# Fitting a minibinder to a basic site on a helix-turn-helix protein

A surface rich in arginine and lysine poses a double problem. The charged tips of these side chains are well served by water, while their long, flexible stems must be held still to form an interface. The target here, a helix-turn-helix protein from Hyphomicrobiales, presents such residues alongside a valine and a tryptophan. The binder is a helical miniprotein of 94 residues.

Target sequence: MGEGVKYLTGTQVADRYHITDVTLWRWLKDDGLCFPQPMRINRRRFFREDELVEWERTRSSVSA

Starting binder: SLREARQRRLRRRLENALNGVIKKFRDVDEEFTDSVKEIMASMSHDDFFSFLRESSEAEIAEFFRDMAGGYSKRAQEFLRDMARRFKRVMRNFQ

Predicted complex (target, then binder):
């Protein structure tokens, strides 16, 4: 029995991190940040929430 | 307020610049140019103007390319011309 994967729009992701759409676009281009890449359907971008959660976990455990 | 009126005037000049690009590139499809307009309209004055002020022409063109899905050669020519005109408006506006 499969459960649906929750998706967020680009605007919802920007709101999640309290950033602008431009800043989110810059994060997507930053190879060092390794931010999760969205899938695109037509002109809309969709991010998997489970990938965002995993990214958040990885960033919180990284030490410089 | 006077600040808000000034912001609306700047946005109108940027919209006029975009209209000029649309007239120059009559062969670019309307769905693409409408998408560019929608992206502009979705940004607040502060966000849009800060983005244009802080970004290079290449970055502006790349942002709209990625947001509007304008990956054809002609669409990218359109966006480069648009970005150049946007930067000119920002430099000359007072």
């Amino acid at each position: 029995m499969g459960e649906g994967v929750k998706y967020l729009t680009g605007t919802q992701v920007a709101d999640r991190y309290h950033i602008t759409d431009v800043t989110l676009w810059r994060w997507l281009k930053d190879d060092g940040l390794c931010f999760p890449q969205p899938m695109r359907i037509n002109r809309r971008r969709f991010f998997r929430e489970d990938e965002l959660v995993e990214w958040e976990r990885t960033r919180s455990s990284v030490s410089a | 307020s006077l600040r808000e009126a000034r912001q609306r005037r700047l946005r109108r000049r940027l919209e006029n610049a975009l209209n000029g690009v649309i007239k120059k590139f009559r062969d670019v499809d309307e769905e693409f140019t409408d998408s560019v307009k929608e992206i502009m309209a979705s940004m607040s004055h502060d966000d849009f103007f800060s983005f244009l002020r802080e970004s290079s022409e290449a970055e502006i063109a790349e942002f709209f390319r990625d947001m509007a899905g304008g990956y054809s050669k002609r669409a990218q020519e359109f966006l480069r011309d648009m970005a150049r005109r946007f930067k000119r408006v920002m430099r000359n506006f007072q």

All structures and binding outcomes here are computed predictions, and none is an experimental measurement.

At the start, binder F51 rests on target V22, and binder F63 covers target V22 and W25. Binder E62 and D66 also lie against that tryptophan. E62 forms a salt bridge with target K29, while D66 hydrogen-bonds to W25 and makes a backbone hydrogen bond with target R40. Each step mutates the parent sequence, meaning the best binder so far, and is judged against it.

## Step 1: R65N

Binder R65, in helix 4, holds its positive charge close to target K29. The variant shows essentially no change in predicted affinity and is not kept. N65 has no lasting partner, while binder E31 now pairs with target R43 and binder M67 meets target R45. The repulsion probably costs little, since both long side chains can turn toward water.

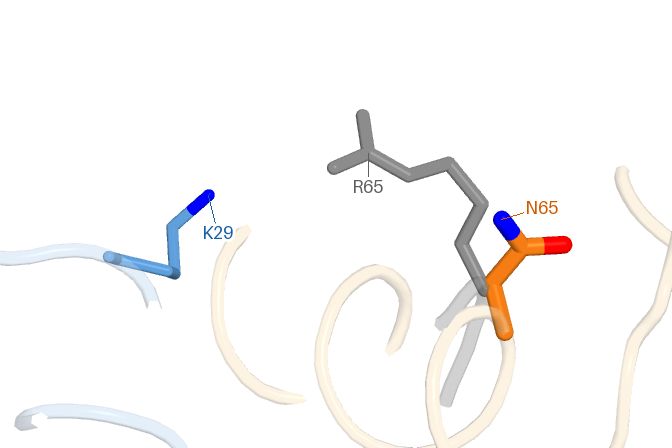
R65N beside target K29, with the old side chain gray, the new one orange and the target residue blue. In every panel, a dashed line is a polar contact in that particular model; only those that persist from model to model count as bonds in the text.

## Step 2: F51D

Binder F51, in helix 3, lies against target V22. The prediction for F51D is neither gain nor loss, and the parent sequence stands. D51 touches target V22 and T20 and hydrogen-bonds to the latter. Elsewhere, binder E59 pairs with target R26 and binder M67 meets target R45. These additions may offset the lost ring.

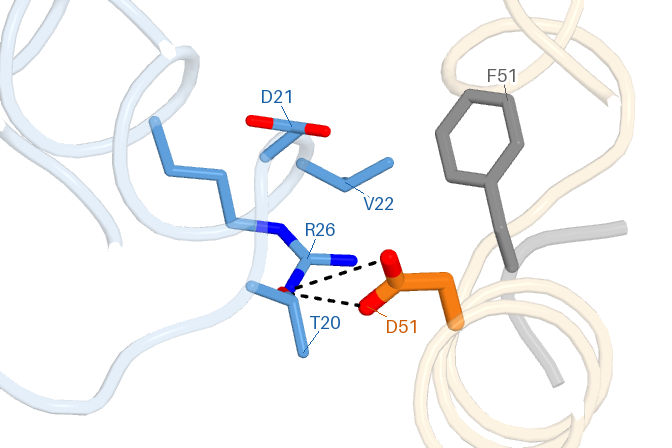
F51D with target T20, D21, V22 and R26.

## Step 3: F32D

Binder F32, in helix 2, only grazes target R43. In the F32D variant, predicted recognition is far poorer, and the mutation is dropped. No reliable bound arrangement emerges. An acid near arginine looks attractive, but the ring may support the binder's own fold, and aspartate is a poor helix former.

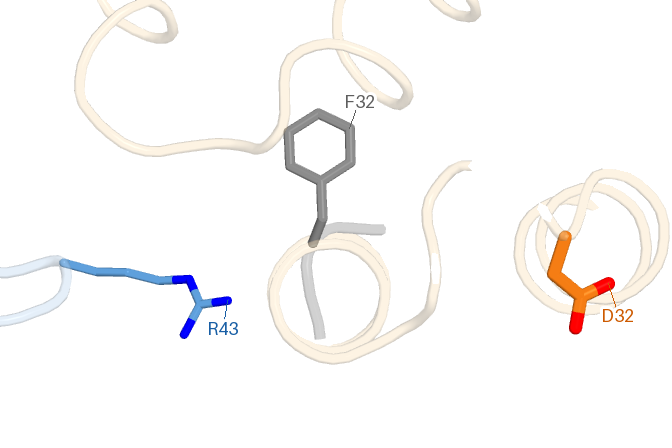
F32D near target R43, with the variant laid onto the earlier design's pose.

## Step 4: F63H

Binder F63, in helix 4, covers target V22 and W25. The variant is predicted to bind much less tightly than the parent sequence and is discarded. Its placement on the target is uncertain. Histidine, smaller and more polar, probably makes a poor cover for this hydrophobic patch.

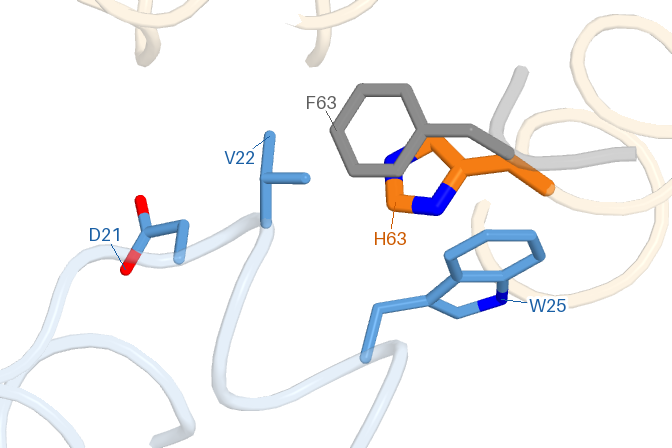
F63H with target D21, V22 and W25.

## Step 5: M43Y

Binder M43, in a loop, brushes target V22. The computed effect of M43Y is an impairment, so methionine stays. There is no trustworthy complex to explain the loss, though a rigid ring may fit badly where a flexible chain sat.

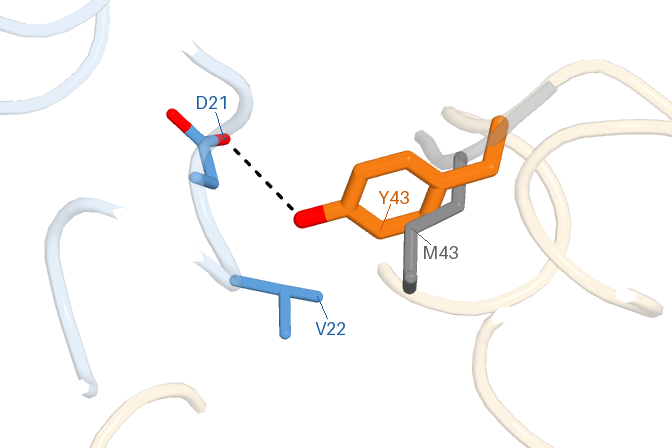
M43Y near target D21 and V22.

## Step 6: F51I

Isoleucine replaces the binder ring that rests on target V22. The binder carrying F51I is predicted to underperform the parent sequence and is set aside. It cannot be placed with confidence. Since aspartate is tolerated here, hydrophobicity alone seems insufficient: isoleucine may lose the ring's fit without supplying a compensating hydrogen bond.

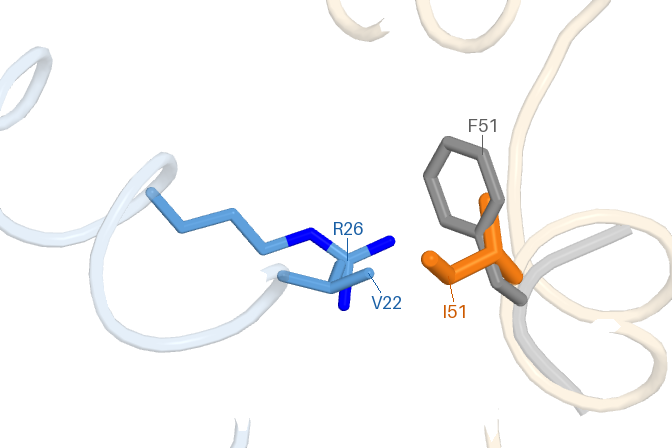
F51I near target V22 and R26, with the variant laid onto the earlier design's pose.

## Step 7: S35F

Binder S35, in helix 2, has no persistent contact with the target. S35F brings a gain in predicted affinity, and the variant becomes the parent sequence. F35 lies against target R43 and R44. A broad aromatic face probably suits their aliphatic stems and flat guanidinium groups, which serine is too short to cover.

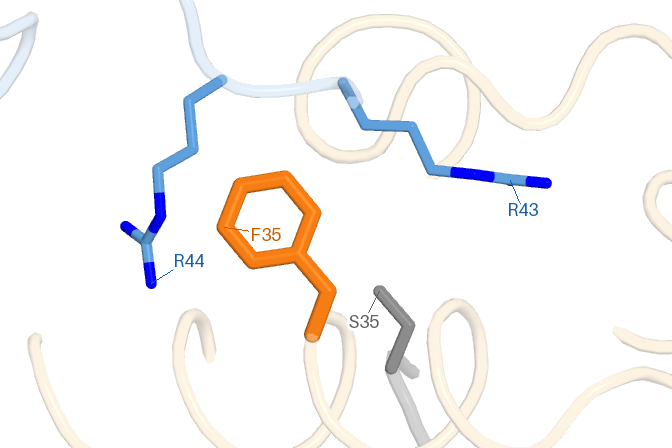
S35F with target R43 and R44.

## Step 8: E62K

Binder E62, in helix 4, leans on target W25 and pairs with target K29. E62K is one to drop, as it is predicted to bind far worse. No dependable complex forms in the model. Reversing the charge likely turns a salt bridge into repulsion on an already basic surface.

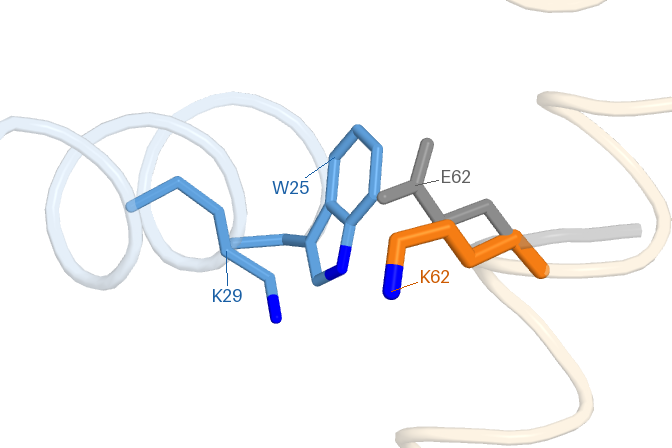
E62K with target W25 and K29.

## Step 9: E31D and E59I

Binder E31, in helix 2, lacks a regular partner, and binder E59, in helix 4, skims target W25. In the double variant, modelled recognition is far poorer, and neither mutation is kept.

D31 pairs with target R43, and I59 rests on W25. Binder D34 also pairs with target R44, and binder D47 hydrogen-bonds to target T20. However, binder F35 leaves both its arginines, and binder E38 trades its salt bridge with R44 for proximity to the like-charged target D21. The interface appears to shift, sacrificing better contacts than it gains, though neither mutation can be singled out.

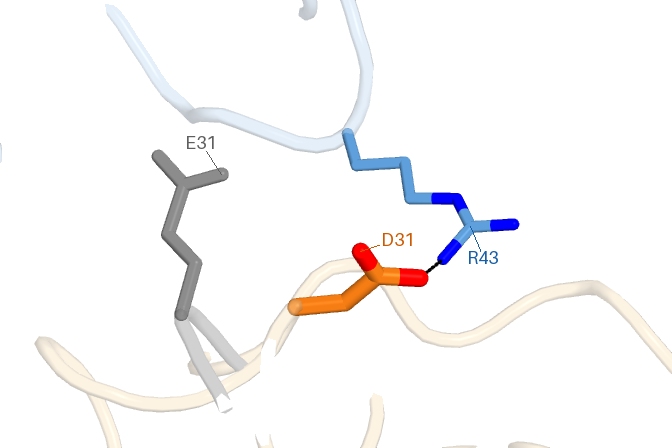
E31D near target R43, with the old binder laid onto the new pose.

## Step 10: D29M and F51W

Binder D29, in a loop, forms a salt bridge with target R43, while binder F51 sits on target V22. The variant is expected to bind much less tightly than the parent sequence, which is retained. Its bound geometry is unresolved. The lost charge, crowding by the larger indole, or both could be responsible.

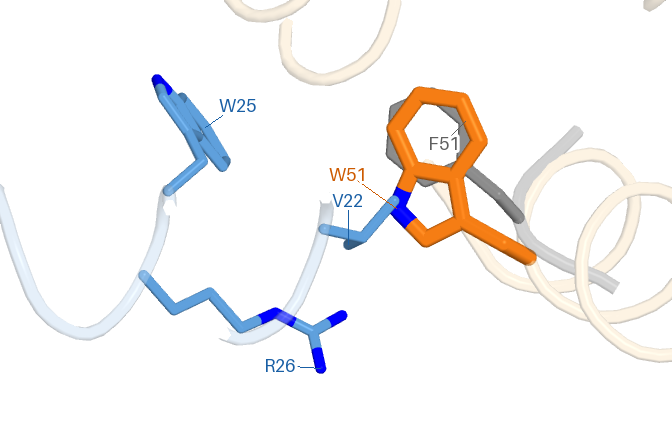
F51W with target V22, W25 and R26.

## Step 11: A68E

Binder A68, in helix 4, lightly touches target R40 and R43. The predicted effect is a large impairment, so alanine stays. E68 does lie along R43 and form a salt bridge, but binder F32 loses its packing against that arginine. The glutamate may displace a contact worth more than the new ion pair.

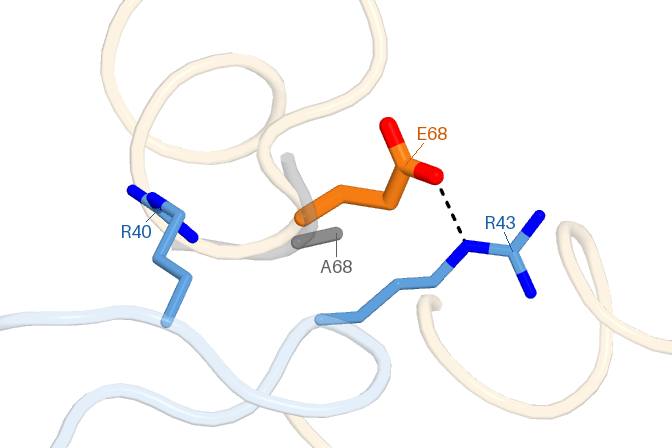
A68E with target R40 and R43.

## Step 12: D29V and F35L

Binder D29 pairs with target R43, and binder F35 spans target R43 and R44. Carrying both mutations, the binder falls far short of the parent sequence in predicted binding and is discarded. V29 makes only glancing contact with R43, and L35 keeps R43 but misses R44. Losing the salt bridge and losing the ring may each contribute.

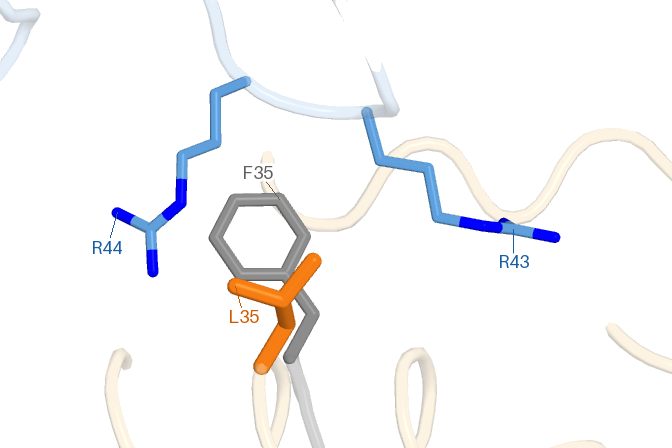
F35L with target R43 and R44.

## Step 13: D47E and A75E

Binder D47, in helix 3, rests against target T20, while binder A75, in helix 5, makes no consistent contact. The variant gains predicted affinity and becomes the parent sequence.

E47 touches target T20 and V22 and hydrogen-bonds to the backbone of target D21 and V22, despite approaching the negative charge of D21. E75 forms a salt bridge with target R43. Binder Y71 gains a hydrogen bond to target R40, while binder E62 slips off target W25. Carboxylates suit both arginine and the exposed amides at the start of a helix, so either mutation could account for the gain.

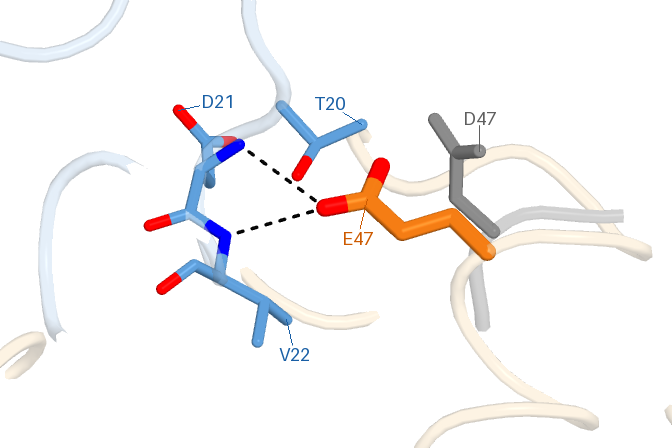
D47E with target T20, D21 and V22.

## Step 14: F35L and E38I

In binder helix 2, F35 covers target R43 and R44, and E38 pairs with R44. This variant is predicted to bind worse and is dropped. L35 touches only R43, and I38 finds no stable partner. Binder E47 also loses both its backbone hydrogen bond and its like-charge approach to target D21. Releasing R44 is a plausible cause, with each mutation's share unknown.

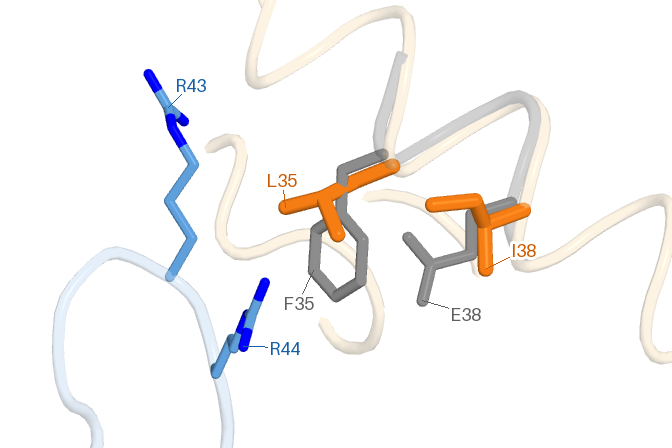
F35L and E38I with target R43 and R44.

## Step 15: F35I

Binder F35, lying against target R43 and R44, now changes alone. In the F35I variant, predicted recognition is poorer, and phenylalanine stays. I35 still touches both arginines, so the contacts alone do not explain the loss. A flat ring probably complements them better than a branched aliphatic group, perhaps through cation–π attraction.

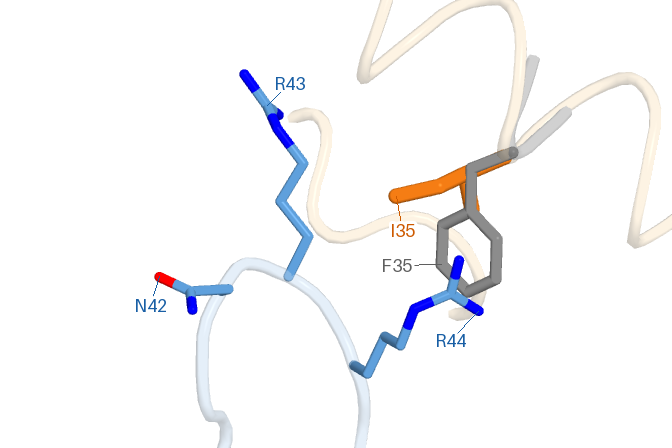
F35I with target N42, R43 and R44.

## Step 16: E47N

Binder E47 touches target T20 and V22 and bonds to the backbone of target D21 and V22, close to the D21 carboxylate. With E47N, the binder roughly matches the parent sequence in predicted binding, and glutamate is retained. N47 keeps only the T20 contact. Relief of repulsion may balance the lost hydrogen bonds, or those bonds may be worth little.

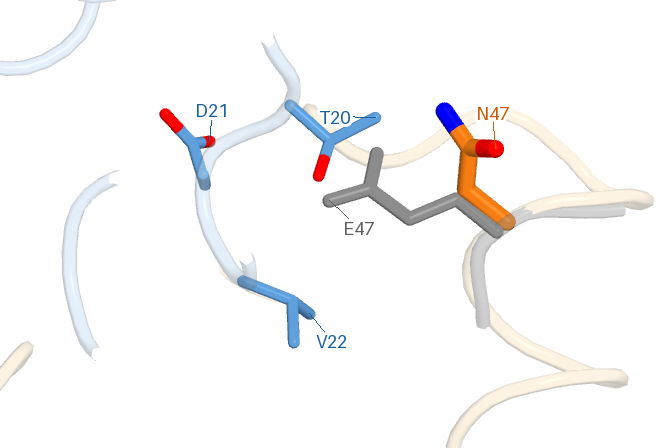
E47N with target T20, D21 and V22.

## The resulting binder: S35F, D47E and A75E

The best design comes from step 13. Its interface is confidently modelled, and it is predicted to bind far better than the starting binder.

Final sequence: SLREARQRRLRRRLENALNGVIKKFRDVDEEFTDFVKEIMASMSHDEFFSFLRESSEAEIAEFFRDMAGGYSKREQEFLRDMARRFKRVMRNFQ

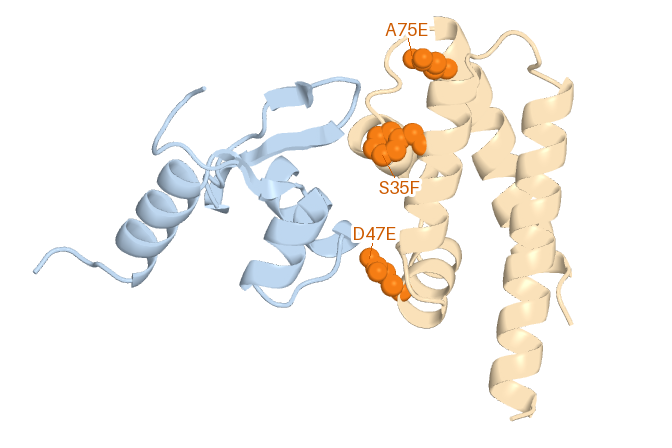
The whole final complex, with the target pale blue, the binder pale orange and the side chains that differ from the start as orange spheres.

## What this target asks of a binder

At target V22 and W25, the predictions favor a nonpolar ring at binder position 63. Acids flank it, with E62 pairing with target K29 and D66, never varied, bonding to target W25 and R40. Binder position 51 accepts phenylalanine or a hydrogen-bonding aspartate, and position 47 accepts glutamate or asparagine.

At target R43 and R44, the predictions favor aromatic faces backed by carboxylates. Binder F35 is the clearest individual gain, and F32 is worth preserving. Acids at binder positions 29, 38 and 75 accompany the better designs, although none is tested alone.

The predictions disfavor lysine at binder position 62, histidine at 63, tyrosine at 43, and isoleucine at 35 or 51. They also disfavor adding acid indiscriminately, as at 32 or 68. On this basic surface, a new salt bridge appears useful only where it leaves the aromatic packing intact.